A nanobody against the ribonuclease VapC

The starting design was a 119-residue nanobody, modelled with all three of its CDR loops against a mostly helical patch of the ribonuclease VapC from a Solirubrobacterales bacterium.

Target sequence: MTIVLDAWAVTALFGDEHAADRVERALEEEDAVVSWINLGESFYNAIRRRGRKAADAALRSLLPLVEAETPDPPLVLAAAALKAEHRLSYAGAFCVATAQRHRAPLWTGDPEIIALGDLVEVVDLR

Starting nanobody: QVQLVESGGGLVQAGGSLRLSCAASGSISFIIGMGWYRQAPGKQRELVAAIALLKRLVYADSVKGRFTISRDNAKNTVYLQMNSLKPGDTAVYYCNLEHDRNKEIYDYWGQGTQVTVSS

Predicted starting complex, target first:
Amino acid sequence: MTIVLDAWAVTALFGDEHAADRVERALEEEDAVVSWINLGESFYNAIRRRGRKAADAALRSLLPLVEAETPDPPLVLAAAALKAEHRLSYAGAFCVATAQRHRAPLWTGDPEIIALGDLVEVVDLR
Amino acid sequence: QVQLVESGGGLVQAGGSLRLSCAASGSISFIIGMGWYRQAPGKQRELVAAIALLKRLVYADSVKGRFTISRDNAKNTVYLQMNSLKPGDTAVYYCNLEHDRNKEIYDYWGQGTQVTVSS
Repeated sequence: MTIVLDAWAVTALFGDEHAADRVERALEEEDAVVSWINLGESFYNAIRRRGRKAADAALRSLLPLVEAETPDPPLVLAAAALKAEHRLSYAGAFCVATAQRHRAPLWTGDPEIIALGDLVEVVDLR
Repeated sequence: QVQLVESGGGLVQAGGSLRLSCAASGSISFIIGMGWYRQAPGKQRELVAAIALLKRLVYADSVKGRFTISRDNAKNTVYLQMNSLKPGDTAVYYCNLEHDRNKEIYDYWGQGTQVTVSS
């Protein structure tokens, strides 16, 4: 089945032990999609936390395991509308819009996105 | 800080098999990768096989299909199953662990274990 990961889920792979196990298993069992916007967000968080070389290594290992998507203009505008209408970050709006396009559950531990369960099916990784 | 203990080397006839083990202990932080390198006399040390983050496997072309790397995360131990050994596989095999600690990358090496493949 297709699932969508946000930056919280991707970041968890390289830090939080219990959420990391769930996401790693999902990468093995599901078809994981991640917007490049959210990959970029997780990447700069990884640089801040562990430095550039470790962040590069993490991304190199992750990319073969996911479908990384570059947002097209309609997705950008869908994300913008979500940002205007709801309390979430612009980067968070991209993962919600991505999940809506795929009609797929969004895996996250971000409280702002979890609160939007009426817009998209959410799997709470907390 | 980190100690690597290798075992399983020895003398084997061509076509035979060996299994190398490397156990890591000490102050291990965020492991980037673990693996095996080898060095034959007069040659530079070369990568044989490694397990990177998210179980990404890397093999030297010369060993693909014959060697299998695996890892037991609970024991911080990496294994190299070496099948269909050839005299050209004769070398000292070194375990390597790479980890990130305080935003710095550190490499650790075992003392090496001799593998000798006779024809």

With each chain numbered sequentially, the binder's Phe30 and Ile32 in CDR1 lay against the target's Phe14, Arg50 and Ala54. In CDR2, Leu53 and Leu54 covered a largely nonpolar surface, with Arg56 nearby. From CDR3, Asp100, Lys103 and Ile105 met the target between Arg48 and Ala54.

All structures and binding outcomes here were computed, and none was measured. Each step was compared with the reference, the best design up to that point.

The first step changed phenylalanine 30 to isoleucine and aspartate 100 to tyrosine, and came out far behind in the prediction. The old ring had rested on the target's Phe14 and Arg50, while the aspartate formed a salt bridge with Arg50. Losing either could have mattered, but the variant had no reliable pose to inspect.

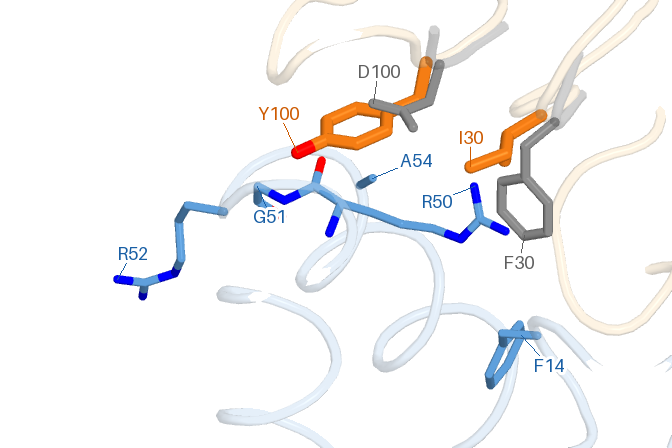
Phenylalanine 30 to isoleucine and aspartate 100 to tyrosine near the target's Phe14, Arg50 and Ala54, with old side chains gray, new ones orange and target residues blue. Here and below, any dashes link polar atoms that lie close in one sampled model; the text follows the consensus of the predictions, so the two can differ.

Next, lysine 55 to leucine with aspartate 100 to leucine was expected to hurt badly. Lys55 had only grazed the target's Glu24 and Glu28, and Asp100 had paired with Arg50. Both mutations removed a charge that complemented the target, a plausible cost, although the new complex was too uncertain to confirm it.

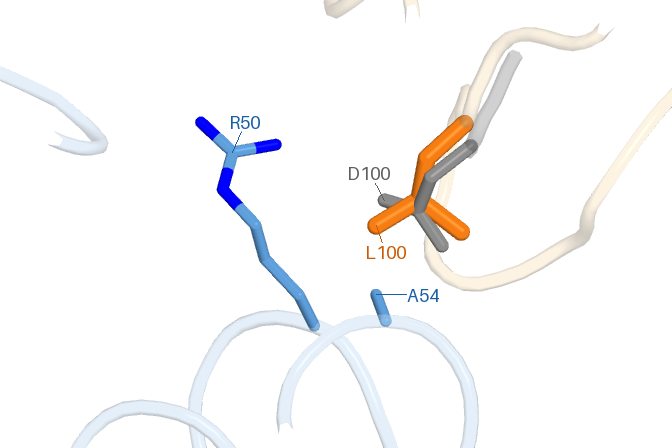
Aspartate 100 to leucine beside the target's Arg50 and Ala54.

Changing leucine 53 to histidine and leucine 54 to tryptophan put the design far behind in the prediction. Leu53 had touched the target's Phe14, Ala57 and Ala58, its backbone hydrogen-bonding to Ser61, while Leu54 nestled among Leu13, Phe14, Ser61, Leu62 and Leu65. No dependable pose emerged. A polar ring and a bulky one may have fitted this oily surface poorly.

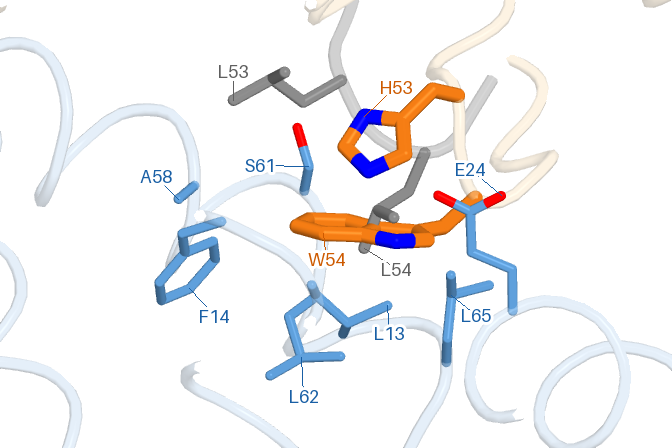
Leucine 53 to histidine and leucine 54 to tryptophan among the target's Leu13, Phe14, Leu62 and Leu65.

Alanine 52 to proline together with arginine 56 to serine was also expected to hurt greatly. Ala52 had just brushed the target's Ser61. Arg56 had hydrogen-bonded to that serine and leaned on Arg60 despite their like charges. Serine might have been too short, or proline might have distorted CDR2; the model could not place the variant.

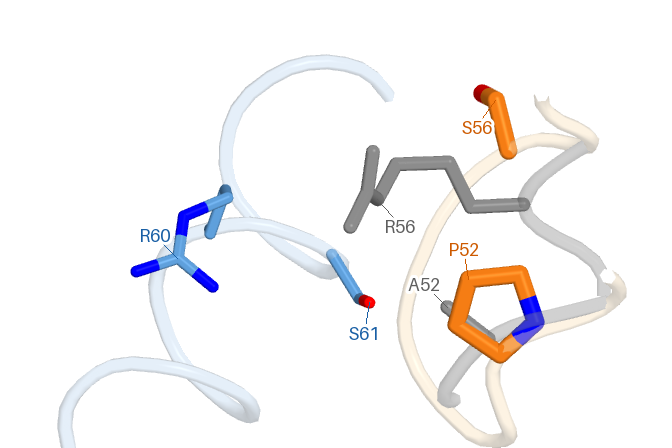
Alanine 52 to proline and arginine 56 to serine by the target's Arg60 and Ser61.

The fifth step, isoleucine 32 to valine and lysine 55 to valine, fell far behind in the prediction. It shortened the side chain resting on the target's Ala54 and removed the positive charge near Glu24 and Glu28. Neither mutation could be singled out, and the new contacts were uncertain.

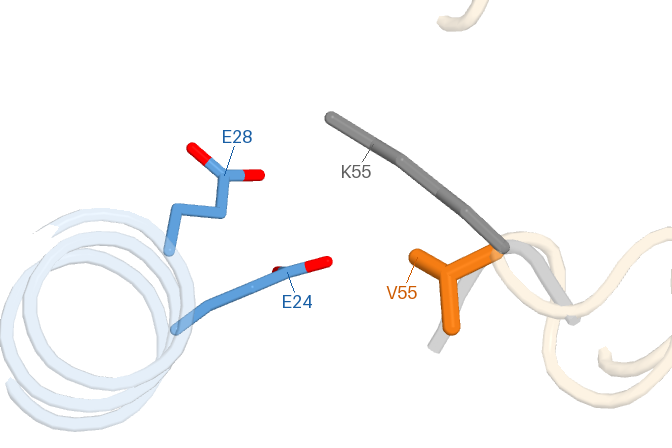
Lysine 55 to valine near the target's Glu24 and Glu28.

For phenylalanine 30 to tyrosine with arginine 56 to tyrosine, the expected harm was large. The first added a hydroxyl to the ring against the target's Phe14 and Arg50, and the second replaced a flexible hydrogen-bond donor to Ser61 with a stiff ring. Without a trustworthy pose, the cause stayed open.

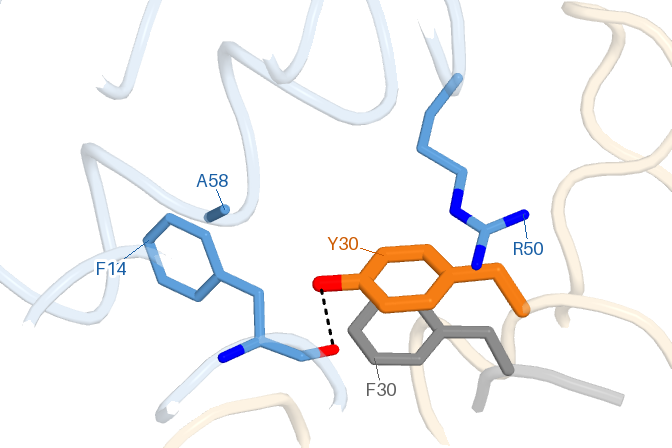
Phenylalanine 30 to tyrosine beside the target's Phe14, Arg50 and Ala58.

Lysine 55 to threonine, made alone, came out far behind in the prediction. The lysine's faint contact with the target's Glu24 and Glu28 hardly explained why the variant lacked a settled pose. Attraction between opposite charges acts over a distance, however, and its loss would fit all three neutral replacements tried here.

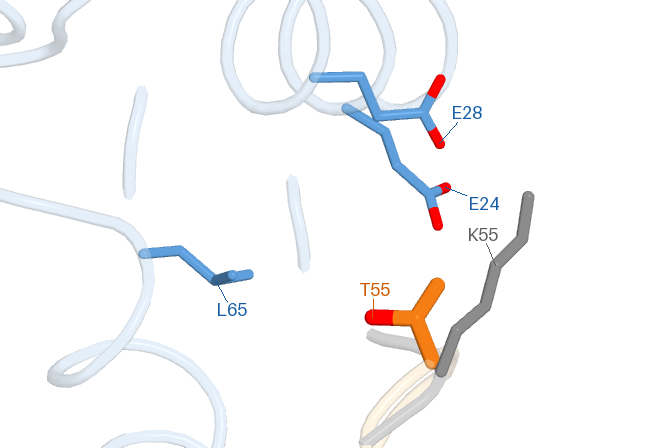
Lysine 55 to threonine with the target's Glu24, Glu28 and Leu65.

Isoleucine 105 to valine was expected to help. The isoleucine in CDR3 had touched the target's Lys53 and Ala54, whereas valine, one carbon smaller, touched only Lys53. The contacts did not explain the gain, though a slimmer side chain may have let the loop settle more easily. Val105 was carried forward in the new reference.

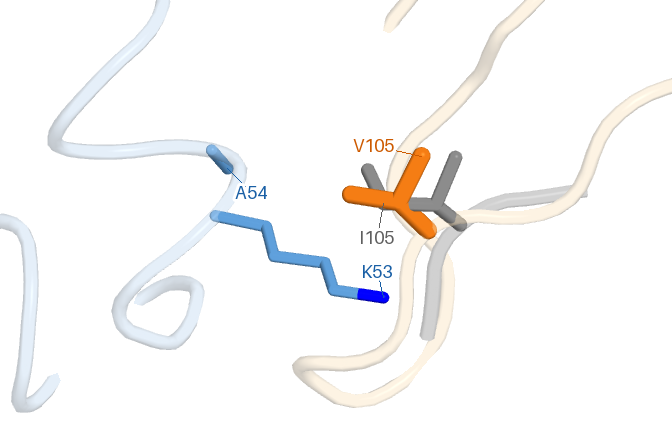
Isoleucine 105 to valine by the target's Lys53 and Ala54.

Isoleucine 32 to leucine and alanine 52 to lysine then came out ahead in the prediction. Leu32 kept the contact with the target's Ala54 and also reached Ala57, perhaps because its branch sits farther from the backbone. Lys52, like the alanine, only skimmed Ser61. Elsewhere, the binder's Asp100 lost its salt bridge to Arg50 while still touching it. Both mutations joined the reference, their separate contributions unknown.

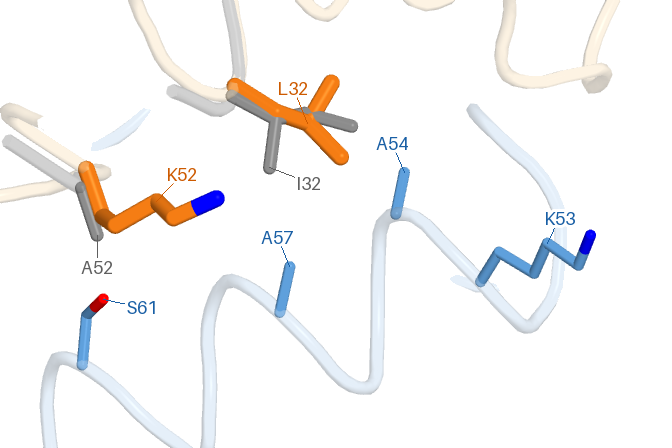
Isoleucine 32 to leucine and alanine 52 to lysine near the target's Ala54, Ala57 and Ser61.

The tenth step, arginine 56 to asparagine with aspartate 100 to tryptophan, was expected to hurt severely. Arg56 had lain along the target's Arg60 and Ser61, and Asp100 against Arg50 and Ala54. Shorter reach at one site, or uncharged bulk at the other, might explain why no convincing complex was found.

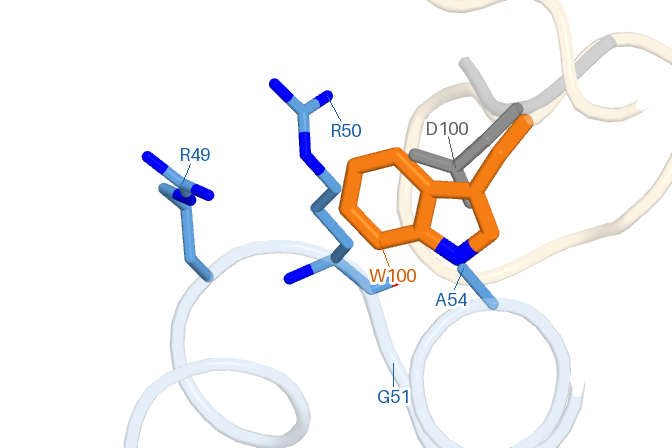
Aspartate 100 to tryptophan beside the target's Arg49, Arg50 and Ala54.

On its own, lysine 103 to tyrosine left the design far behind in the prediction. The lysine had stretched across the target's Arg49 and Arg50 and hydrogen-bonded to the backbone of Arg48. The tyrosine's placement was uncertain, but a rigid ring probably could not follow that path.

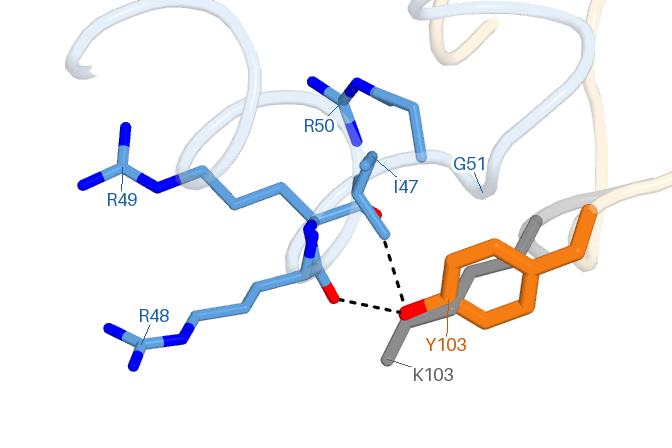
Lysine 103 to tyrosine with the target's Arg48, Arg49 and Arg50.

Phenylalanine 30 to arginine plus aspartate 100 to glutamate was expected to do great harm. Both old residues had touched the target's Arg50, and the ring had also met Phe14. Glutamate preserved the negative charge, while arginine put a positive one where Arg50 could repel it. That was a possible cause, with no firm pose to check it against.

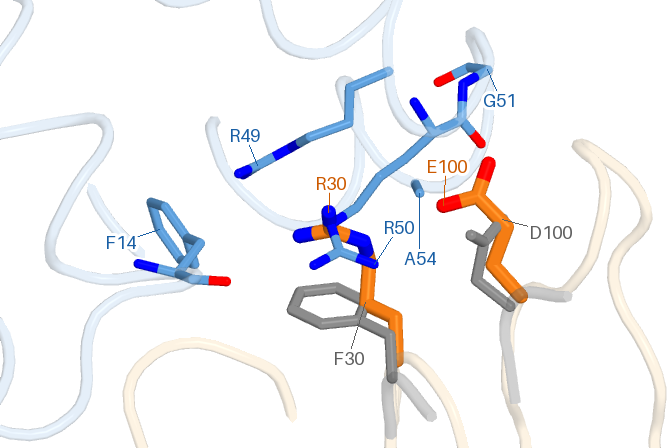
Phenylalanine 30 to arginine and aspartate 100 to glutamate by the target's Phe14 and Arg50.

With phenylalanine 30 to isoleucine and glutamate 104 to glutamine, the prediction fell far behind the reference. The ring against the target's Phe14 and Arg50 was gone, as was a charge in CDR3 that had lightly touched Arg50. Either loss could have left the pose unresolved.

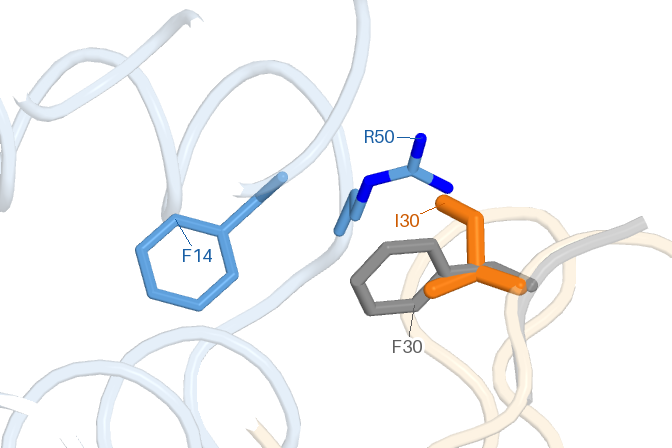
Phenylalanine 30 to isoleucine near the target's Phe14 and Arg50.

Phenylalanine 30 to valine combined with leucine 53 to histidine was expected to hurt a great deal. Both original side chains had rested on the target's Phe14. Shrinking one and making the other polar may have uncovered that ring, though the new arrangement could not be trusted.

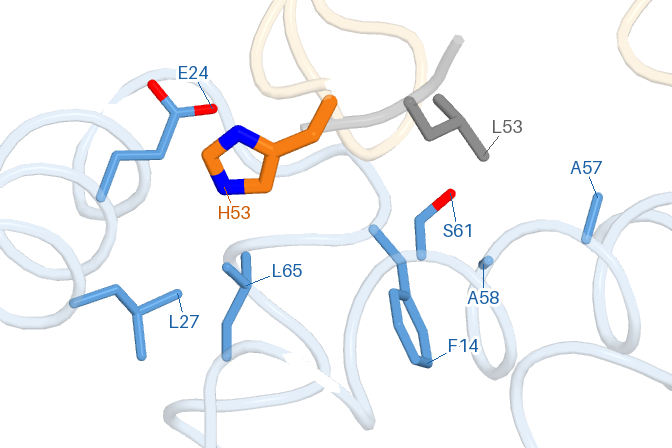
Leucine 53 to histidine beside the target's Phe14, Ala57 and Ala58.

Phenylalanine 30 to tyrosine with arginine 56 to proline came out far behind in the prediction, again without a clear pose. Proline could not supply the arginine's hydrogen bond to the target's Ser61. Tyrosine kept a ring for Phe14 and Arg50, but since it was only tried with Arg56 replaced, its own effect remained unknown.

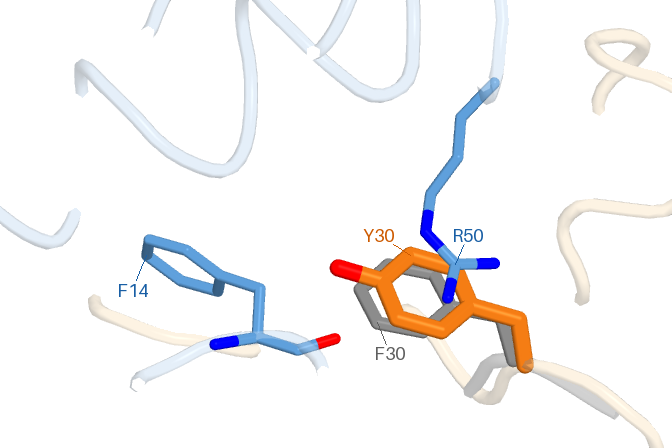
Phenylalanine 30 to tyrosine with the target's Phe14 and Arg50.

Phenylalanine 30 to tryptophan with aspartate 100 to glutamate was expected to help. Trp30 offered a broader ring to the same target residues, Phe14 and Arg50. Glu100, one carbon longer than aspartate, still touched Arg50 and Ala54 and restored the salt bridge. The binder's Val105 now reached Ala54, while Leu32 no longer lay against Ala57. The same glutamate had fared badly alongside Arg30, so position 30 mattered, but the gain belonged to the pair, and both were kept.

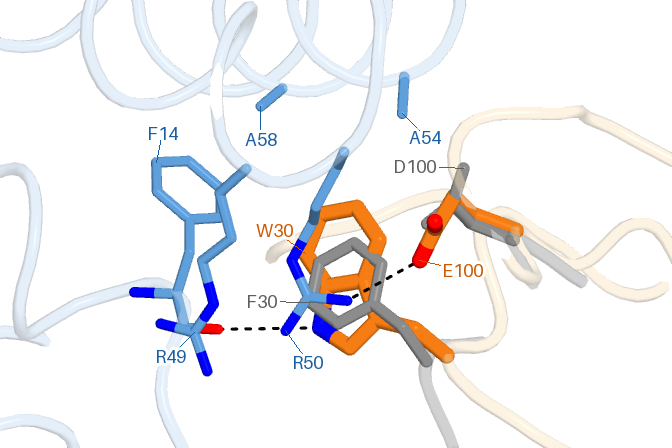
Phenylalanine 30 to tryptophan and aspartate 100 to glutamate by the target's Phe14, Arg50 and Ala54.

That design was the best overall. Carrying Trp30, Leu32, Lys52, Glu100 and Val105, it came out far ahead of the start in the prediction, with a confidently modelled interface.

Final nanobody: QVQLVESGGGLVQAGGSLRLSCAASGSISWILGMGWYRQAPGKQRELVAAIKLLKRLVYADSVKGRFTISRDNAKNTVYLQMNSLKPGDTAVYYCNLEHERNKEVYDYWGQGTQVTVSS

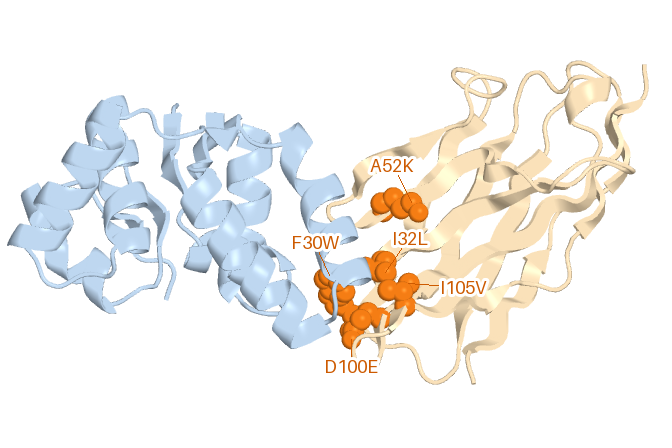
The whole final complex, with the target pale blue, the binder pale orange and side chains that differ from the start as orange spheres.

For this target, the predictions favored a large aromatic at binder position 30 against Phe14 and Arg50, and an acid at 100 long enough to pair with Arg50. They favored leucines at 53 and 54 on the nonpolar patch, and modest aliphatic side chains at 32 and 105 near the target's Ala54. Long, basic residues were retained at 56, hydrogen-bonding to Ser61, and at 103, reaching the backbone of Arg48, as was Lys55 near the two target glutamates.

The clearest things to avoid were threonine at 55 and tyrosine at 103, each tested alone. On the weaker evidence of paired mutations, the predictions also disfavored nonaromatic residues at 30, rings at 53 and 54, neutral residues at 100 and replacing Arg56.